# Designing a nanobody against a carrot HMA domain protein

The target is an HMA domain-containing protein from carrot (Daucus carota subsp. sativus), and the sequence used may be just one domain of it. The binder is a 115-residue nanobody, numbered sequentially along its chain.

Target sequence: MLALYFNFVFTVLISSDSAQKIELKVNMKCQKCRTEVLKAVTKVPGVDHVSANVENEVVTIIGDVDPVLVTSKVRKAGKRAEIIGVGPARREN

Starting nanobody: QVQLQESGGGLVQAGGSLRLSCAVSGITVSNVDVYWYRQAPGKQRELVAIILPDGTTLYADSAKGRFTISRDNTKNTVYLQMDNLKPEDTAVYYCNALRGSTIYWGQGTQVTVSS

Folding the sequences together gives this model.
């Protein structure tokens, strides 16, 4: 029992910083709309970065966050939002 | 290679001011969103401020009215001016930027505010 604890405790404590990249398609045609989306998404716990591109209407979220929760927050801000991608993100430095 | 390096942290008394710098290489700062985050011991990282390529700034509620984010494109550096500092502002402050699917963080700079 105790020896098993030592091994697993030493090994298991490291699973942090598994950031996701979430891409949303969001109807935002203007810079004010972009700002509204940024405000809504950055309030979600675990968000590390949000990039909103008005030209292709894509919002990219990096963080340890629930994709459904962040999509919901954008919709509550009055935007149409769809998840178009979820995958791993890289962290450097 | 992309690198971000924070500086300007230190020990300051409550009510004082500090200016943090985020010096960036490998990315032009006027082309990316730059974020300031902070993390106190035992707490989650929390957003402080954002500056967008067009110069638009956004602030967390805890920072509004006291902190100012700015950018100097000739030095490729983003600043966080922190005024009227409080002990609860004590944290390691980080900047980050995103390029593609890679988030780049600095190493952080310690800010300690004594009462």
């Amino acid at each position: 029992m105790l020896a098993l604890y030592f091994n697993f405790v030493f090994t298991v404590l490291i699973s942090s910083d598994s950031a996701q990249k979430i891409e949303l398609k969001v109807n935002m045609k203007c810079q004010k709309c972009r700002t509204e989306v940024l405000k809504a998404v950055t309030k979600v716990p675990g968000v590390d970065h949000v990039s909103a591109n008005v030209e292709n209407e894509v919002v990219t979220i990096i963080g340890d966050v629930d994709p459904v929760l962040v999509t919901s927050k954008v919709r509550k801000a009055g935007k149409r939002a769809e998840i178009i991608g979820v995958g791993p993100a890289r962290r450097e430095n | 290679q992309v690198q971000l390096q924070e500086s300007g942290g230190g020990l300051v008394q409550a009510g004082g001011s500090l200016r943090l710098s985020c010096a960036v290489s490998g990315i032009t700062v006027s082309n990316v969103d730059v974020y300031w985050y902070r993390q106190a011991p035992g707490k989650q990282r929390e957003l402080v401020a954002i500056i967008l390529p067009d110069g638009t700034t956004l602030y967390a509620d805890s920072a509004k009215g006291r902190f100012t984010i700015s950018r100097d494109n000739t030095k490729n550096t983003v600043y966080l001016q922190m005024d009227n500092l409080k002990p609860e502002d004590t944290a390691v402050y980080y900047c980050n930027a995103l390029r593609g699917s890679t988030i780049y963080w600095g190493q952080g700079t310690q800010v300690t505010v004594s009462s």

The site spans a target helix bearing Arg34, Leu38, Lys39 and Thr42, strand residues including Lys21, Asp48 to Ser51 and Ile62, and a C-terminal stretch with Arg90 to Glu92. All structures and outcomes here are computed, with each effect reflecting how a predicted interface is rated rather than any measurement.

Mutations are always in the nanobody. Each mutant is made from, and compared with, the running best, initially the starting nanobody.

## T56D/I103V

Problem: What happens with an acid at CDR2 position 56 and a smaller side chain at CDR3 position 103?

Solution: T56D/I103V improves the modelled interface greatly and becomes the running best. Thr56 only grazes the target helix, whereas Asp56 joins the binder's Asp54 in forming salt bridges to target Arg34. Val103 gives up packing on target Arg91 but keeps Asp48, Ile62 and the backbone hydrogen bonds to Arg90 and Glu92. The added charge pair plausibly helps, though neither mutation is tested alone.

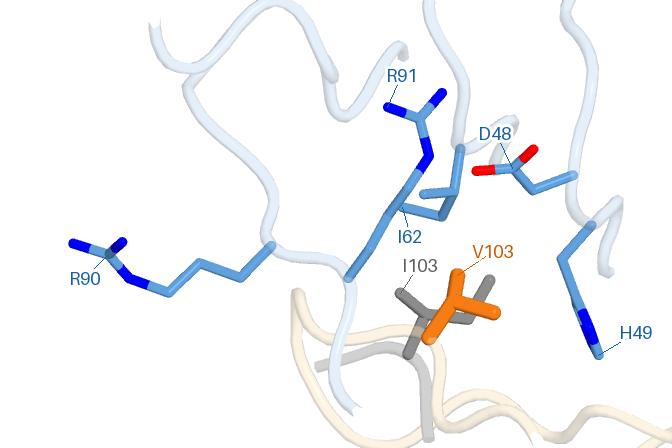
I103V near target Asp48, Ile62 and Arg91, with the old side chain gray, the new one orange and target residues blue. These views use one predicted model apiece and draw its polar contacts as dashes; the text goes by what most predictions agree on, which may be fewer bonds.

## L98A/S101T

Problem: How does CDR3 respond to trimming Leu98 and adding a methyl group to Ser101?

Solution: L98A/S101T is a poorer predicted binder. Leu98 packs on target His49 and Ile62, while alanine reaches only His49. Thr101 rests against target Lys21 instead of hydrogen bonding to it, and the binder's Asn96 loses its bond to His49. These losses may together explain the drop.

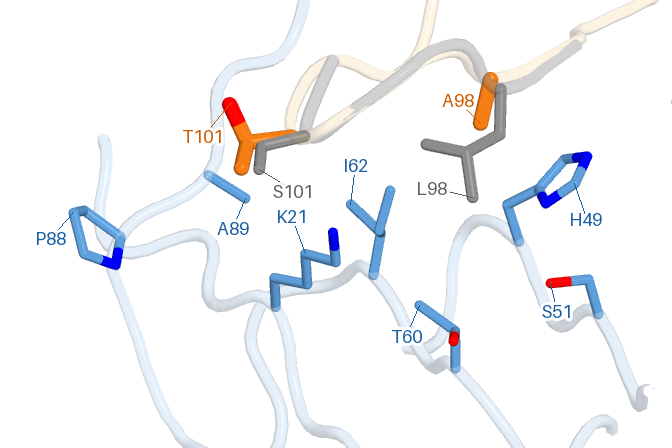
S101T and L98A near target Lys21, His49 and Ile62.

## D33S/L98R

Problem: What follows from removing an acid in CDR1 and adding a base in CDR3?

Solution: With D33S/L98R the modelled interface deteriorates sharply, and no reliable pose emerges. Asp33 has only glancing contact with the target's His49 to Ala52 strand. Arginine may be too long and charged for Leu98's place against target His49 and Ile62, but either mutation could be responsible.

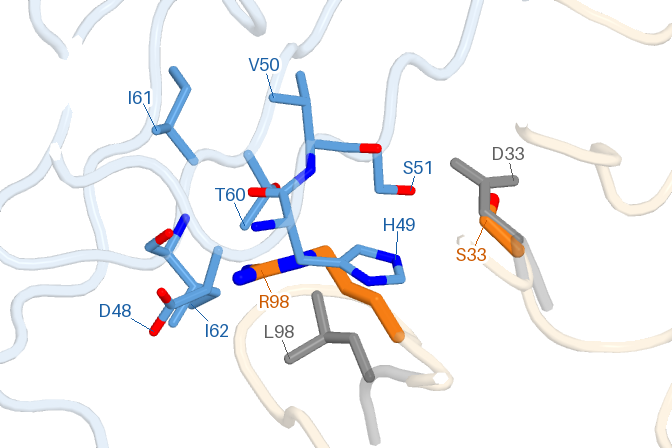
L98R and D33S laid onto the earlier design's pose, near target His49, Ser51 and Ile62.

## L58F/Y104P

Problem: What do phenylalanine in CDR2 and proline in CDR3 do?

Solution: L58F/Y104P is a far poorer predicted binder that cannot be placed with confidence. In the running best, Leu58 lies on target Leu38 and Lys39, and Tyr104 on Glu92. Proline may distort the backbone between binder residues 103 and 105, which both hydrogen bond to the target.

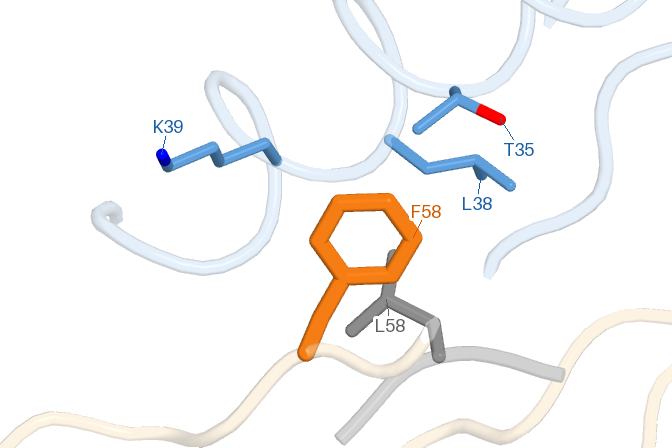
L58F near target Thr35, Leu38 and Lys39.

## Y35F/T102E

Problem: How does the binder fare without the Tyr35 hydroxyl in CDR1 and with an acid at CDR3 position 102?

Solution: Y35F/T102E makes the modelled interface much worse, leaving the pose uncertain. Tyr35 packs on target Thr42, His49 and Val50 and hydrogen bonds to the Val50 backbone, which a phenylalanine side chain cannot do. Thr102 sits against target Arg90 and Glu92, so glutamate might be repelled by the latter. The two effects cannot be separated.

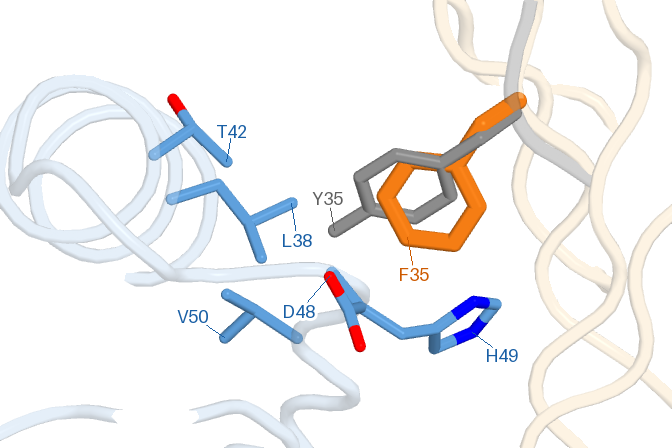
Y35F laid onto the earlier design's pose, near target Thr42, His49 and Val50.

## Y35L/I50R/L52D/D54G

Problem: What results from leucine at position 35 combined with three CDR2 mutations?

Solution: Y35L/I50R/L52D/D54G leaves the modelled interface about level, and the running best stands. Leu35 retains only target His49. Asp52 loses leucine's packing on target Arg34 and Leu38, and Gly54 drops a salt bridge to Arg34. In exchange, Arg50 reaches target Leu38 and binder Asp33 settles against Ser51. Evidently, neither the Tyr35 hydrogen bond nor the Asp54 salt bridge is indispensable in this combination.

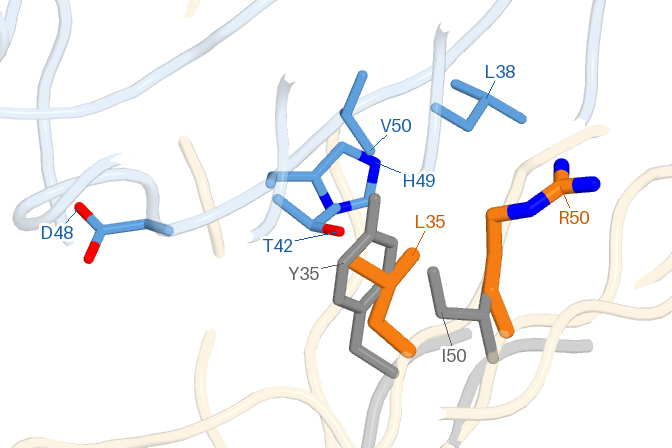
Y35L and I50R near target Leu38, Thr42 and His49.

## N96W/A97V/T102D/Y104F

Problem: How do four simultaneous CDR3 mutations play out?

Solution: The modelled interface deteriorates severely with N96W/A97V/T102D/Y104F, and no dependable pose is found. Asn96 hydrogen bonds to target His49 and the Asp48 backbone, an arrangement that bulky tryptophan is unlikely to preserve. Ala97 only brushes target His49, while Thr102 and Tyr104 both touch Glu92, which might repel Asp102. No single cause is isolated.

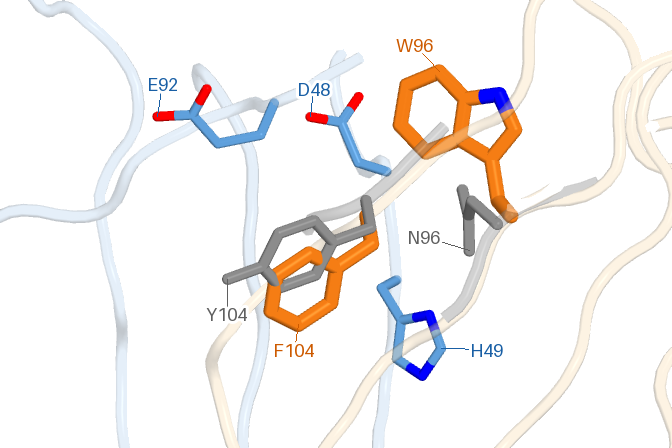
N96W and Y104F laid onto the earlier design's pose, near target Asp48, His49 and Glu92.

## I50V/S101A

Problem: What is the effect of two small trims, in CDR2 and CDR3?

Solution: I50V/S101A is a much poorer predicted binder. Val50 loses isoleucine's faint contact with target Thr42. Ala101 keeps its backbone bond to target Arg90 and touches Ala89, but has no hydroxyl for Lys21. The binder's Arg45 also comes near the like-charged target Arg91. These modest shifts do not fully explain so large a fall.

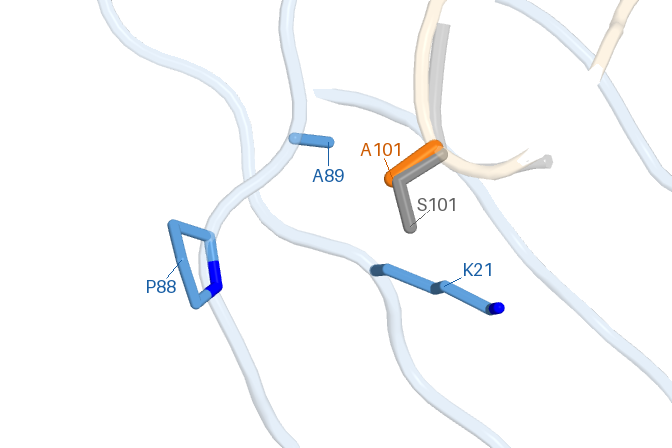
S101A near target Lys21, Pro88 and Ala89.

## P53A/L58Y/L98A/S101T

Problem: What happens when L98A/S101T is joined by two CDR2 mutations?

Solution: P53A/L58Y/L98A/S101T is a better predicted binder and takes over as the running best. Position 53 makes no lasting target contact as either residue, and Tyr58 packs on target Lys39 but no longer Leu38. As before, Ala98 loses target Ile62 and Thr101 packs on Lys21. Binder Val103 gains target Arg91. Since L98A/S101T alone is unfavorable, P53A/L58Y makes the difference, perhaps by adjusting CDR2's shape, though the contacts offer no clear reason.

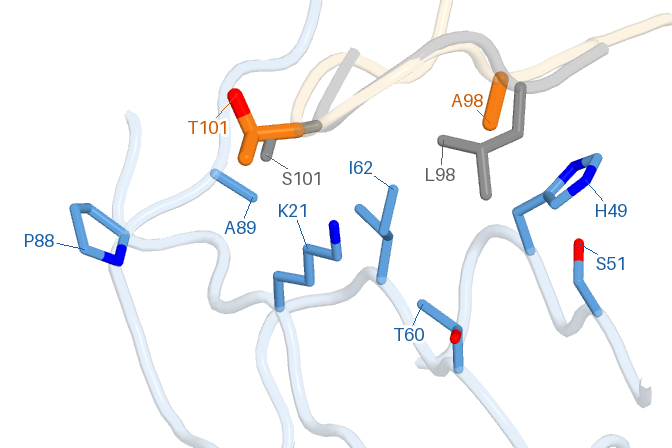
S101T and L98A near target Lys21, His49 and Ile62.

## A98I/V103L

Problem: How do larger hydrophobic residues fit at CDR3 positions 98 and 103?

Solution: A98I/V103L worsens the modelled interface drastically, with no trustworthy pose. Ala98 touches target His49, and Val103 packs on Asp48, Ile62 and Arg91. Leu98 and Ile103 both fit in the starting design, so branching may matter more than size. Valine and isoleucine at 103 branch close to the backbone and favor a strand shape more than leucine does.

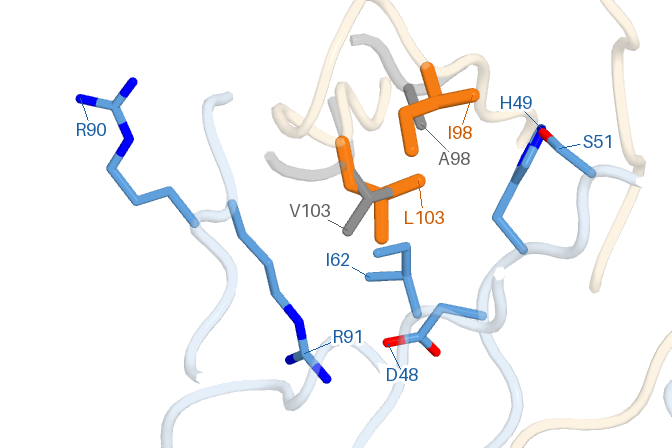
V103L and A98I near target Asp48, His49, Ile62 and Arg91.

## A97T/Y104F

Problem: What comes of adding a hydroxyl at CDR3 position 97 and removing one at 104?

Solution: A97T/Y104F is a markedly poorer predicted binder. Thr97 still skims target His49, and Phe104 packs on Glu92 as tyrosine does. Only the contact between binder Val103 and target Arg91 disappears, so the contacts leave this result largely unexplained.

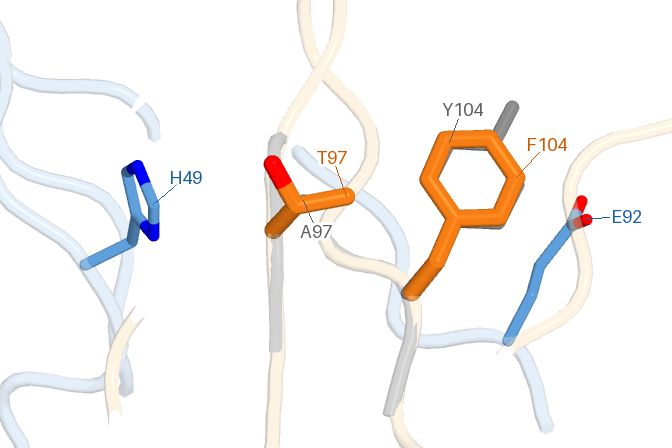
Y104F and A97T near target His49 and Glu92.

## D56N/V103Q

Problem: How do amides serve at CDR2 position 56 and CDR3 position 103?

Solution: Under D56N/V103Q the modelled interface deteriorates steeply and the pose becomes unreliable. Asparagine lacks the charge for Asp56's salt bridge to target Arg34, and glutamine puts a flexible polar group where valine packs on target Ile62. Either could be costly.

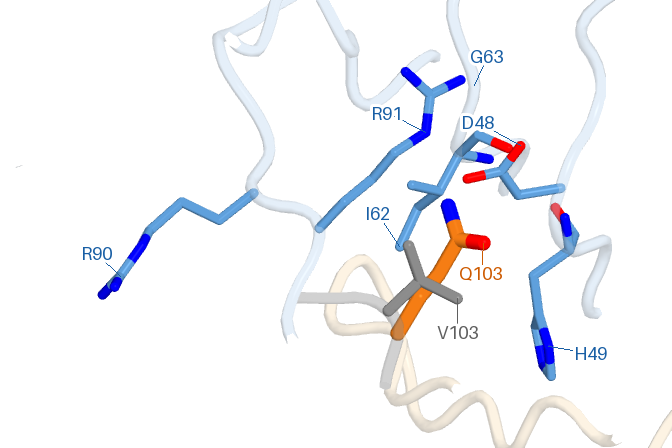
V103Q laid onto the earlier design's pose, near target Asp48, Ile62 and Arg91.

## D54W/D56Q

Problem: What happens when CDR2 positions 54 and 56 both become neutral?

Solution: D54W/D56Q yields a far poorer predicted binder with no settled pose. Both aspartates form salt bridges to target Arg34, and neither replacement can. Losing that charge pairing is a likely cause, although tryptophan's bulk may contribute.

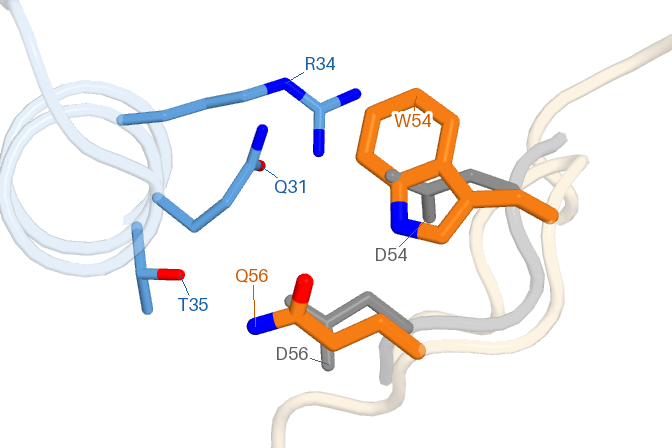
D56Q and D54W near target Gln31, Arg34 and Thr35.

## I50S/D54E

Problem: How does CDR2 take a small polar residue at 50 and a longer acid at 54?

Solution: I50S/D54E gives a much worse modelled interface, again without a credible pose. Glutamate keeps the charge that pairs Asp54 with target Arg34, though its reach differs. Ile50 hardly touches target Thr42, so serine may instead deprive neighboring binder residues of support.

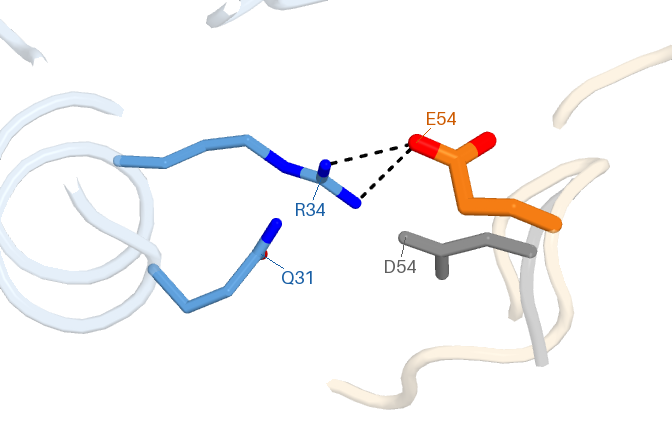
D54E near target Gln31 and Arg34.

## I50N/D54W

Problem: What about asparagine at 50 with tryptophan at 54?

Solution: I50N/D54W is a far poorer predicted binder whose placement is uncertain. It replaces Ile50, at the edge of target Thr42, and removes one salt bridge to Arg34. An earlier mutant tolerates Gly54, so tryptophan's size or the shorter, polar residue at 50 seems likelier to matter than the charge alone.

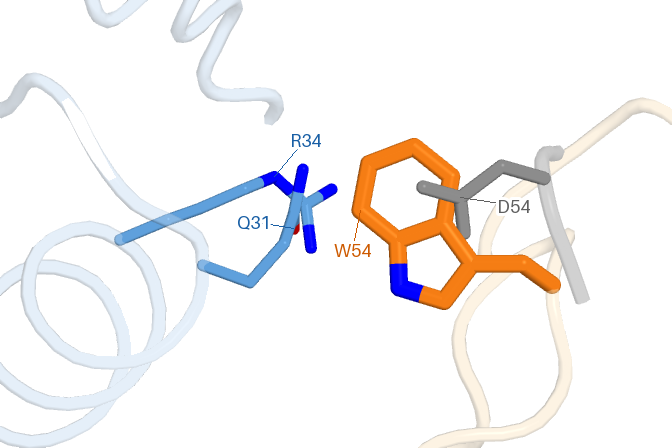
D54W near target Gln31 and Arg34.

## Y35L/T101S

Problem: What does leucine at CDR1 position 35 do when CDR3 position 101 returns to serine?

Solution: With Y35L/T101S the modelled interface improves, making this the running best. Leu35 keeps target His49 but loses the packing and hydrogen bond to Val50. Ser101 retains its backbone bond to target Arg90 without regaining the Lys21 bond. Binder Ile50 and Tyr58 now pack on target Leu38 in place of Leu52, Asp33 meets target Ser51, and binder Arg45 moves clear of target Arg91. The smaller residue at 35 may let its neighbors sit closer, though T101S could share the credit.

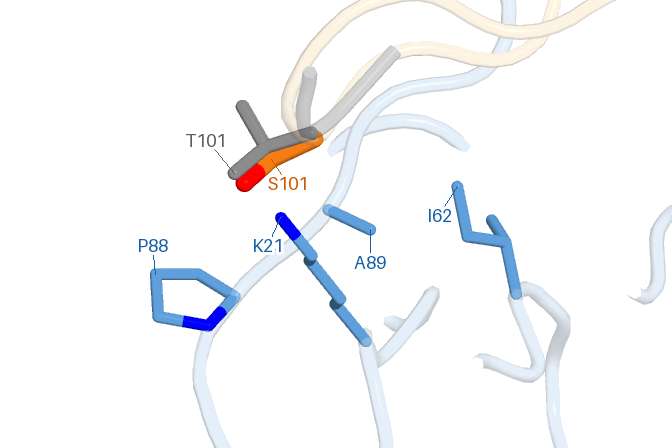
T101S near target Lys21, Ile62 and Ala89.

## D33Q/V103K

Problem: What is the effect of glutamine at CDR1 position 33 and lysine at CDR3 position 103?

Solution: D33Q/V103K causes a large deterioration in the modelled interface and leaves no convincing pose. The mutant replaces Asp33, which now hydrogen bonds to target Ser51. Lysine could in principle pair with target Asp48, but it also brings charge near the hydrophobic Ile62 and the positive Arg91, which may outweigh any benefit.

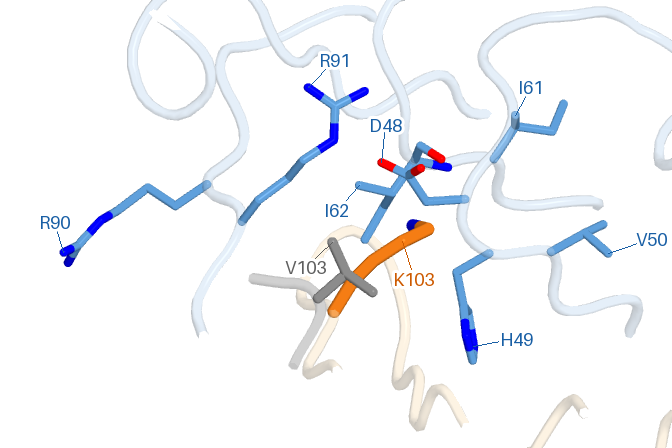
V103K laid onto the earlier design's pose, near target Asp48, Ile62 and Arg91.

## The final design

The best design overall carries Y35L/P53A/T56D/L58Y/L98A/I103V. It is a far better predicted binder than the start, and its interface is modelled with confidence.

Final nanobody: QVQLQESGGGLVQAGGSLRLSCAVSGITVSNVDVLWYRQAPGKQRELVAIILADGDTYYADSAKGRFTISRDNTKNTVYLQMDNLKPEDTAVYYCNAARGSTVYWGQGTQVTVSS

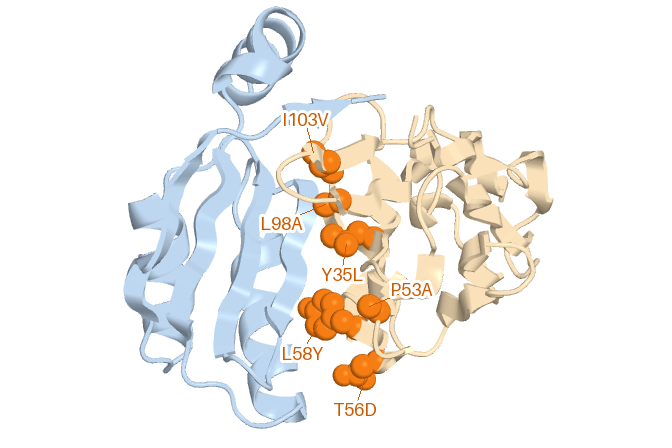
The final complex, with the target pale blue, the binder pale orange and side chains that differ from the start as orange spheres.

## What this target wants

Every mutant combines mutations, so preferences at single positions are inferences.

On the target helix, the predictions favor aspartates at binder positions 54 and 56 facing Arg34, with Leu52 alongside. Binder Ile50 and Tyr58 cover target Leu38, and Leu47 rests on Thr42.

Along the target strand, they favor binder Asp33 by Ser51 and the nonpolar Leu35 and Ala98 against His49. Target Asp48 is held by hydrogen bonds from binder Tyr37 and Asn96 and a salt bridge from Arg45.

At the target's C-terminal stretch, binder residues 101, 103 and 105 form backbone bonds with Arg90 and Glu92. Here the predictions favor serine or threonine at 101, compact, branched valine at 103 and tyrosine at 104.

The predictions argue against neutralizing both CDR2 acids, shrinking Ile50, replacing Asp33 or Ala97, and placing tryptophan at 54 or 96. They also disfavor arginine or isoleucine at 98, acids at 102, leucine or long polar residues at 103, and proline or phenylalanine at 104.